# Tuning a nanobody against an MmcQ/YjbR family protein

The target is an MmcQ/YjbR family DNA-binding protein from Chloroflexota.

Target sequence: MVTDGDRAAEEGLAGIRAVLAGFEDVEERLSHGEAAWFVRGGRQVAMFADRHHDDRVAVWIAAPPGVQAALVAARPDRYFRPTYVGPRGWVGAWLDTDCDRDEIGGLLLMAVELARGGRHRRRR

Starting nanobody, numbered sequentially along the chain: EVQLVESGGGLVQPGRSLTLSCAASGFTVSNKYMGWYRQAPGKQRELVAAIILEYTTYADSVKGRFTISRDNAKNSIYLQMNSLRPEDTALYYCAAFFAFSLKTYWGQGTQVTVSS

Co-folded model of the target and the binder:
Amino acid sequence: MVTDGDRAAEEGLAGIRAVLAGFEDVEERLSHGEAAWFVRGGRQVAMFADRHHDDRVAVWIAAPPGVQAALVAARPDRYFRPTYVGPRGWVGAWLDTDCDRDEIGGLLLMAVELARGGRHRRRR
Amino acid sequence: EVQLVESGGGLVQPGRSLTLSCAASGFTVSNKYMGWYRQAPGKQRELVAAIILEYTTYADSVKGRFTISRDNAKNSIYLQMNSLRPEDTALYYCAAFFAFSLKTYWGQGTQVTVSS
């Protein structure tokens, strides 16, 4: 039986994979049973959170200073501070509600560029 | 309907500056991932600069010389190009990414030519 949460998880994960498949330097790995994305030689981009300690489906996205606070303040019905990585500035986006998927996709693109910046710094 | 209209291109001497503008309609620029791309003859289109919210990024070849910015009131993004070089000669495109829709909107482009 497919629940609304199962549909949201399947559609959300497929969408994130489609967005990130366009980057040859982005790799998907399992992290604690959830899909996670990393830039090869760089930092983590995002992590899927399928009912991770709650009944919600979300994606956690790496973000530079200020982005988490701005999104949560503007749309607390769509964005939140995730556990574990939230103190580092990451933002959570719920996928099991009326979300702005193209905005989330843009944040994923931002997160890829942010993750590559760490690679740049490591190279000198 | 989404539309992007670039302007501000032209012929300039090396070392000079230009400002490109991209006026958007059909969506608001304030929280969309947008960027400037360029394509020189015989080369692939490449990213120059991108912006979303307070985050900006630049190609290595333009860092320190080019600045992307956004004016939400005018629903526009800009590219300030300083210390122009002949290698910056290209057709410059504005782009808006609707990533989950797997759709990218492009302007028609504005030509920048840097020549003595």

Every structure and binding effect described here is computed rather than measured.

## Trial 1

Problem: The starting design is our first reference, the best design so far. Its Y33 (CDR1) touches target G106, L109 and M110, its L53 and T57 (CDR2) touch L71 and E113 respectively, and its S101 (CDR3) hydrogen-bonds to D102. Is it true that Y33->F, L53->I, T57->I and S101->A together would leave predicted binding unaffected?

Solution: No, predicted binding drops sharply, and the variant has no reliable placement. Losing the serine hydroxyl may matter, but the four effects cannot be separated.

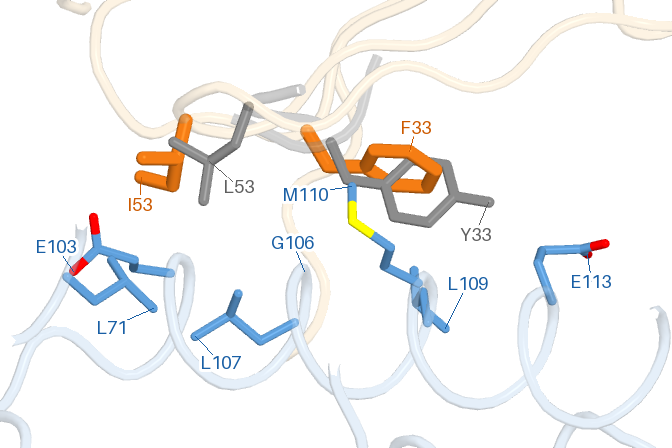
Y33->F and L53->I near target L71, G106, L109 and M110, with old side chains gray, new ones orange and target residues blue. These views use one predicted model apiece and draw its polar contacts as dashes; the text follows the consensus of the predictions, so the two can differ.

## Trial 2

Problem: Y33->T alone shrinks the side chain lying against target G106, L109 and M110. Is this variant predicted to bind less well than the reference?

Solution: Yes, much weaker binding is predicted, with no dependable pose. Glycine leaves an open patch on the target helix, which a ring probably covers better than a short, branched threonine.

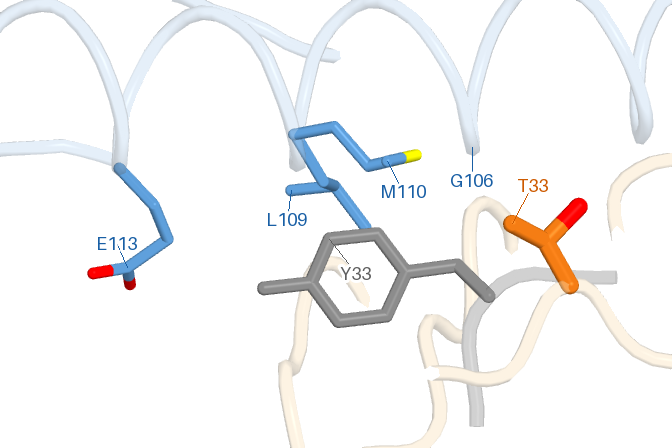
Y33->T beside target G106, L109 and M110.

## Trial 3

Problem: Binder I52 (CDR2) meets target G106, L107 and M110. In CDR3, F97 touches target L109, F98 touches D102, and F100 sits between the helices bearing V19 and I104. Will I52->R, F97->P, F98->I and F100->Y let the binder engage more strongly in the model?

Solution: No, it is predicted to engage far less strongly, and no convincing complex emerges. A charge on a hydrophobic patch, a constrained backbone or a buried hydroxyl could each contribute.

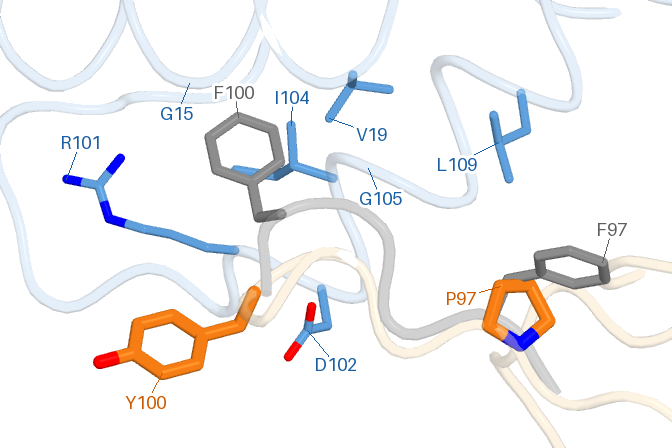
F100->Y and F97->P, overlaid on the reference pose, near target V19, I104 and L109.

## Trial 4

Problem: F97->K replaces a CDR3 ring resting on target L109. Which label fits its predicted effect: beneficial, detrimental or neutral?

Solution: Beneficial, and this variant becomes the reference. Lysine still touches L109, while binder N31 gains a hydrogen bond to target D100 and binder L53 reaches E103. Lysine's hydrocarbon stem may supply enough packing while its charged tip stays in water.

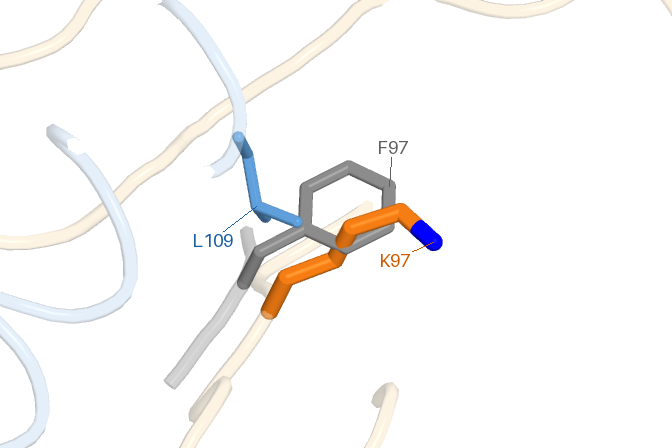
F97->K beside target L109.

## Trial 5

Problem: Binder I52 now rests on target G106 and M110. Is it true that I52->Y would leave computed binding unaffected?

Solution: No, computed binding falls steeply. Tyrosine keeps those contacts, touches target L107 and hydrogen-bonds to the E103 backbone, but binder L53 loses E103. The larger ring may displace its neighbours, so an added hydrogen bond need not be a net gain.

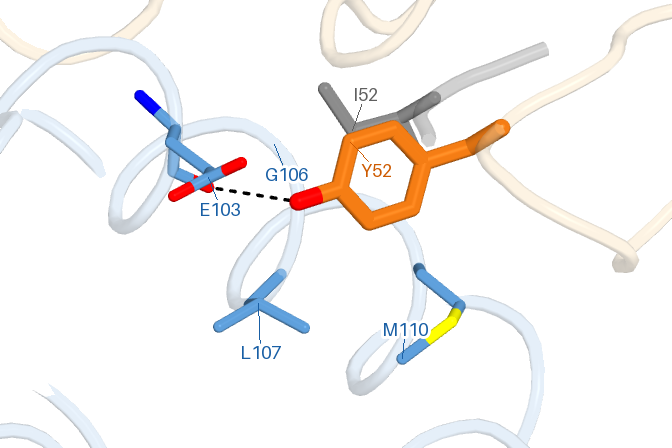
I52->Y among target E103, G106, L107 and M110.

## Trial 6

Problem: K97->R exchanges one positive side chain for another against target L109. Would this variant be expected to bind less well than the reference?

Solution: No, better binding is expected, and R97 is carried forward. It retains L109, while binder K32 gains a salt bridge to target D102 and binder Y55 reaches V67. Arginine may seat the loops more favorably, though its own contacts do not explain the gain.

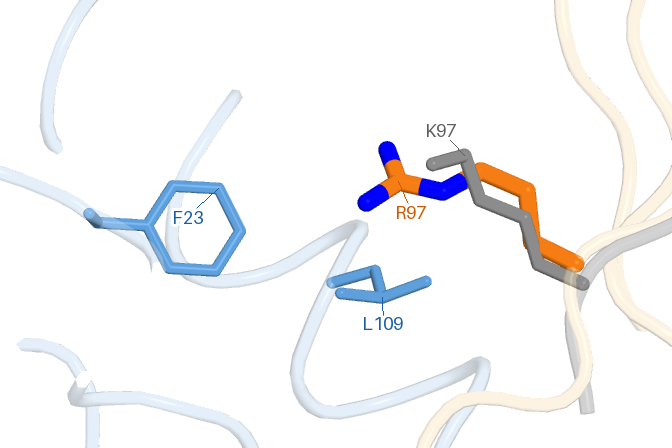
K97->R near target F23 and L109.

## Trial 7

Problem: Binder Y33 and I52 flank target G106, binder L53 touches L71 and E103, and binder Y55 touches P64 and V67. Will Y33->T, I52->V, L53->Y and Y55->A strengthen the modelled engagement?

Solution: No, modelled binding is far weaker, without a settled pose. Y33->T is damaging alone in trial 2 and may suffice here, so we learn little about the others.

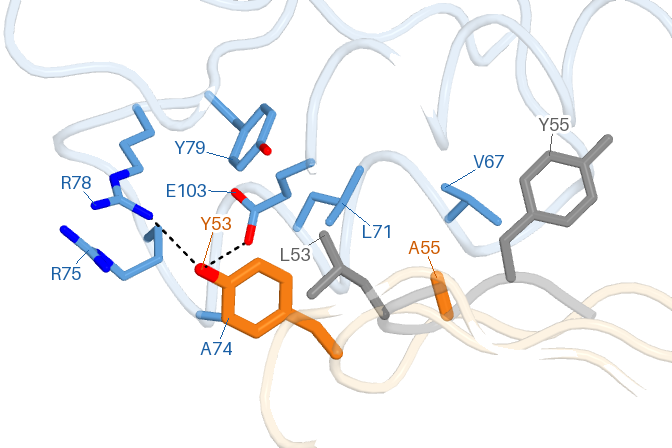
L53->Y and Y55->A near target V67, L71 and E103.

## Trial 8

Problem: Binder Y33 covers target G106 and L109. Binder I51 has no steady partner, while E54 and F98 only graze target A70 and D102 respectively. Is the combination of Y33->S, I51->T, E54->N and F98->Y predicted to be beneficial, detrimental or neutral?

Solution: Strongly detrimental, with no trustworthy placement. Removing the Y33 ring is again a plausible cause, although I51->T could also disturb the nanobody's own packing.

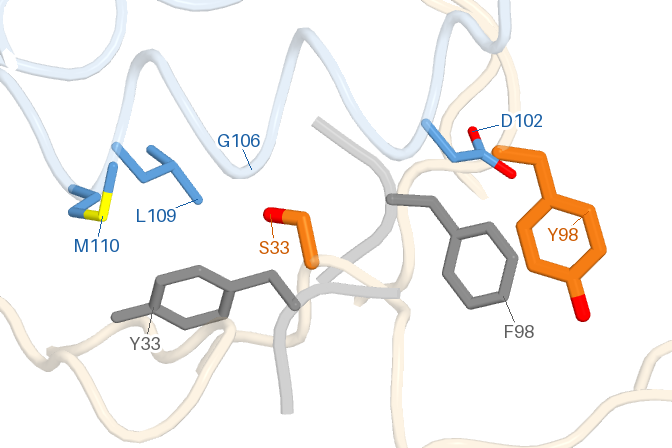
Y33->S and F98->Y near target D102, G106 and L109.

## Trial 9

Problem: N31, in CDR1, hydrogen-bonds to target loop residue D100 and touches E103. Would N31->H leave predicted binding unaffected?

Solution: No, predicted binding drops. Histidine hydrogen-bonds to E103 instead, and binder K32 loses its salt bridge to target D102. Binder F100 gains a backbone hydrogen bond to D102, but apparently this does not compensate.

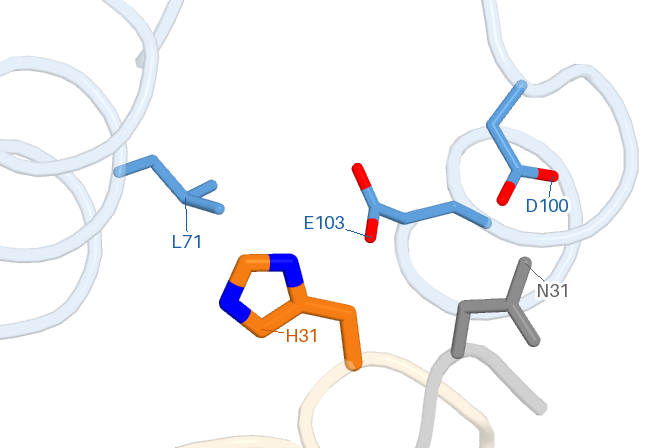
N31->H near target L71, D100 and E103.

## Trial 10

Problem: A99->L enlarges a CDR3 residue tucked against target V19, G105 and L109. Is this variant expected to bind less well than the reference?

Solution: Yes, far weaker binding is predicted, and the model cannot place the binder reliably. A space that accepts a methyl group is probably too tight for leucine.

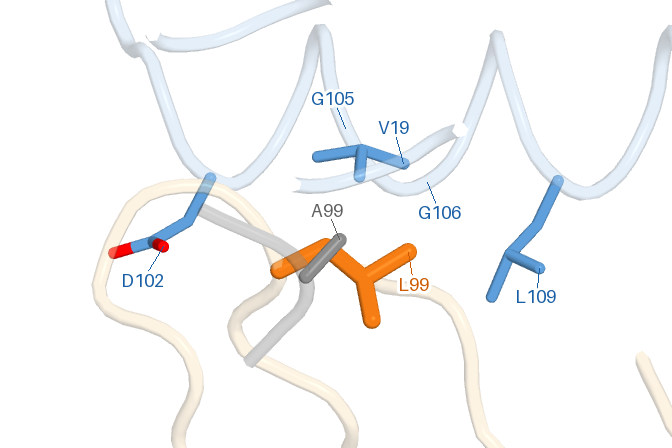
A99->L among target V19, G105 and L109.

## Trial 11

Problem: Y33->Q puts a flexible amide where the ring meets target G106 and L109. Is the binder predicted to engage more strongly?

Solution: No, predicted engagement is much weaker, and no clear pose forms. Glutamine reaches farther than threonine yet also fares badly, suggesting that this patch needs a broad, flat surface.

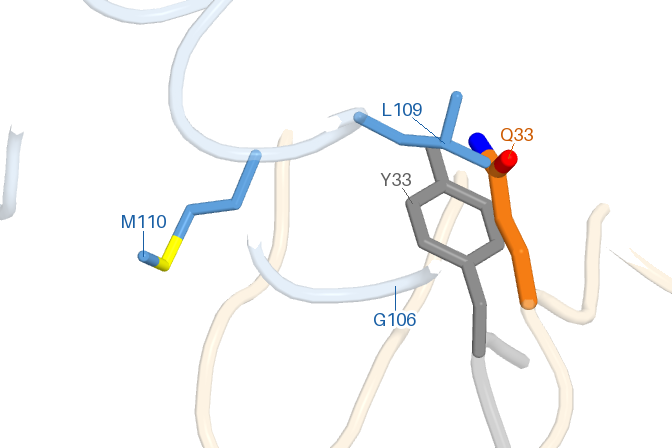
Y33->Q beside target G106, L109 and M110.

## Trial 12

Problem: T56, in CDR2, only brushes target M110. Choose a label for the computed effect of T56->F: beneficial, detrimental or neutral?

Solution: Neutral, so the reference keeps threonine. Phenylalanine finds no lasting target contact, which probably explains why its extra hydrophobic surface earns nothing.

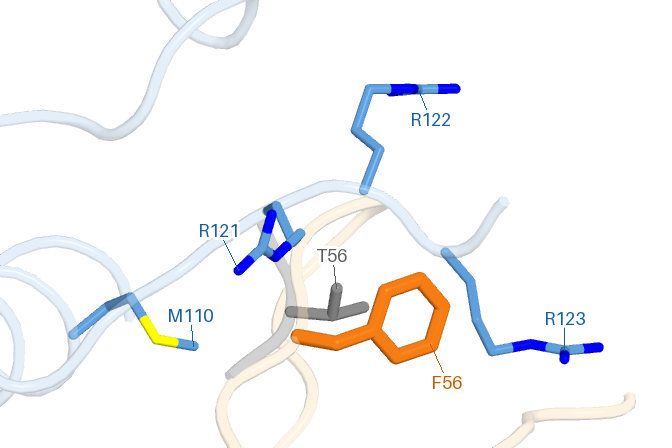
T56->F with target M110, R121, R122 and R123.

## Trial 13

Problem: Y55, in CDR2, leans on target P64 and V67. Is it true that Y55->K would leave modelled binding unchanged?

Solution: No, modelled binding drops greatly, leaving the pose uncertain. These nonpolar partners probably prefer a ring to a charged chain. The aromatic-to-lysine swap that helps at binder position 97 does not transfer here.

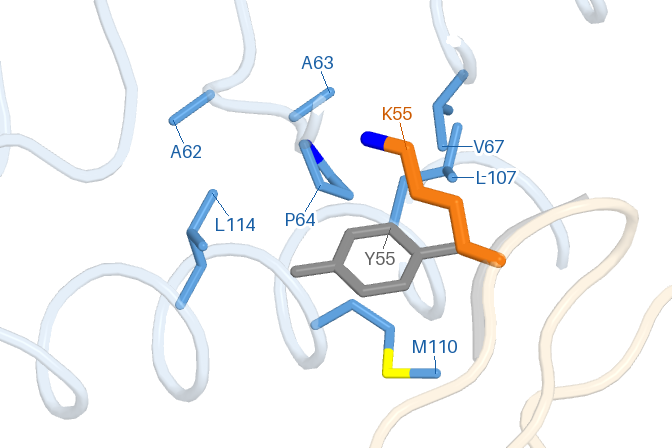
Y55->K, overlaid on the reference pose, near target P64, V67 and M110.

## Trial 14

Problem: A50->K lengthens a CDR2 residue that scarcely reaches target M110. Would this variant be expected to bind more poorly than the reference?

Solution: Yes, much poorer binding is expected. Lysine forms a salt bridge with target E113, but CDR1 changes partners: K32 moves from target D102 to D100, and N31 shifts its hydrogen bond from D100 to E103. Accommodating the long side chain may push the interface into a less favorable arrangement.

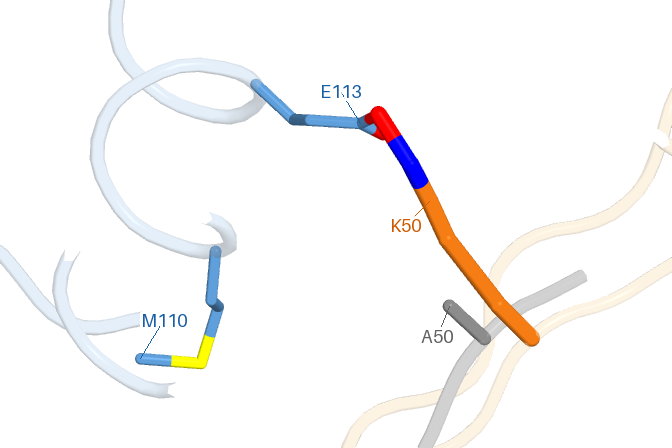
A50->K near target M110 and E113.

## Trial 15

Problem: Binder F100 nestles among target G15, V19, R101, I104, G105 and L108. Will F100->L give stronger predicted engagement?

Solution: No, it is predicted to be far weaker. Leucine stays in the pocket and makes a backbone hydrogen bond to target D102, but no longer reaches I104 or L108. Hydrophobic character alone seems insufficient without the ring's reach.

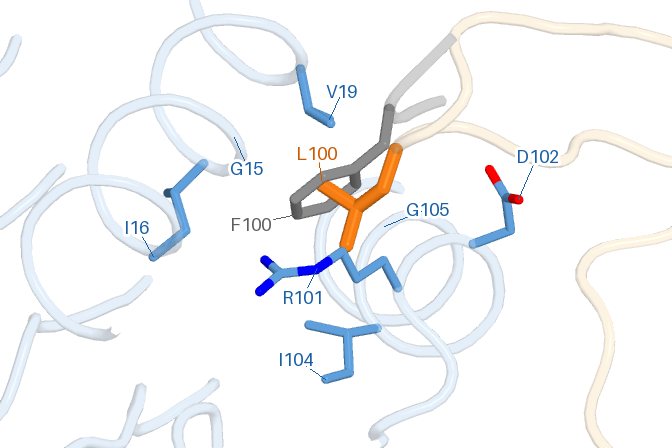
F100->L among target G15, V19, R101 and I104.

## Trial 16

Problem: Binder Y55 touches target P64 and V67. In CDR3, F98 grazes target D102, A99 meets V19, G105 and L109, and binder L102 touches target A18. Are Y55->F, F98->W, A99->G and L102->G together predicted to be beneficial, detrimental or neutral?

Solution: Beneficial, and all four enter the reference. F55 lies against target V67, A70 and L71. W98 rests on target D102, to which the G99 backbone hydrogen-bonds. The binder's G102 backbone bonds to that of target A18, and R97 bonds to the backbone of target V19.

The glycines may let CDR3 approach more closely, and phenylalanine may suit its nonpolar surroundings, but no single mutation can take the credit.

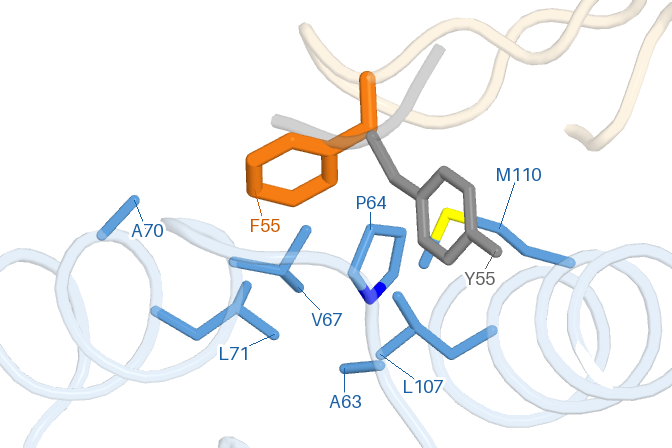
Y55->F near target P64, V67, A70 and L71.

## Trial 17

Problem: E54, in CDR2, makes only glancing contact with target A70. Is it true that E54->S would leave predicted binding unaffected?

Solution: No, predicted binding drops. Serine has no steady target partner, and the backbone hydrogen bond between binder G102 and target A18 disappears, despite added packing elsewhere. The local contacts do not explain this result.

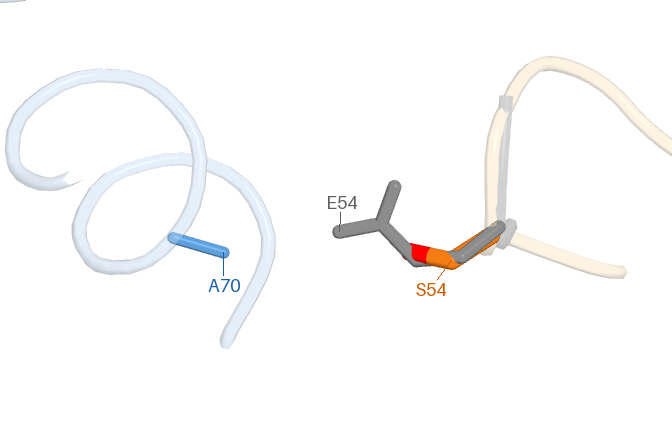
E54->S beside target A70.

## Trial 18

Problem: Binder F100 now contacts target G15, L95, R101 and I104. Would the F100->Q variant be expected to bind less well than the reference?

Solution: Yes, weaker binding is predicted. Glutamine merely skims target A18 and V19, and binder R97 loses its hydrogen bond to V19. A polar amide is probably a poor match for this largely nonpolar pocket.

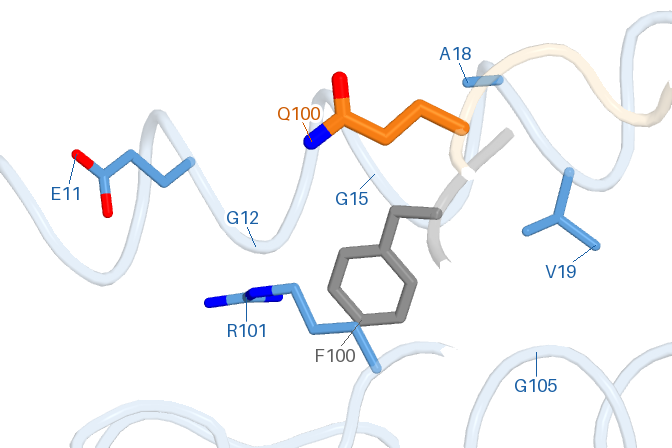
F100->Q near target G15, A18, V19 and R101.

## The resulting design and what the target wants

The best design comes from trial 16 and is predicted to bind far better than the start. It carries Y55->F, F97->R, F98->W, A99->G and L102->G.

Final sequence: EVQLVESGGGLVQPGRSLTLSCAASGFTVSNKYMGWYRQAPGKQRELVAAIILEFTTYADSVKGRFTISRDNAKNSIYLQMNSLRPEDTALYYCAARWGFSGKTYWGQGTQVTVSS

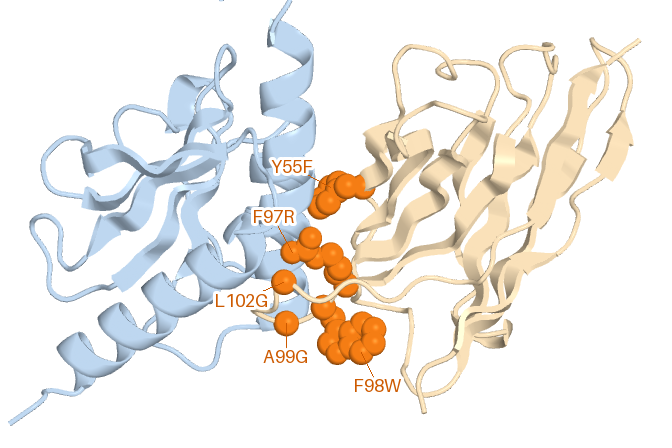
The final complex, with the target pale blue, the binder pale orange and side chains that differ from the start as orange spheres.

The predictions favor a binder that covers the target's helical surface with well-fitted hydrophobic groups: the Y33 ring over target G106 and L109, a compact I52 against G106 and M110, a ring at position 55 beside target V67, and F100 reaching between the helices toward I104. At binder position 97 they favor a long, positive side chain, with arginine ahead of lysine.

Around this core, they favor keeping binder N31 and K32 near the acidic stretch around target D102, and retaining E54 for reasons that remain unclear. Binder W98, G99 and G102, favored as a group with F55, bring packing and backbone hydrogen bonds to CDR3.

The predictions disfavor smaller polar replacements for binder Y33, leucine or glutamine at 100, histidine at 31, added bulk at 52 or 99, and lysine at 50 or 55. A new hydrogen bond or salt bridge seems to offer little when it disturbs the surrounding fit.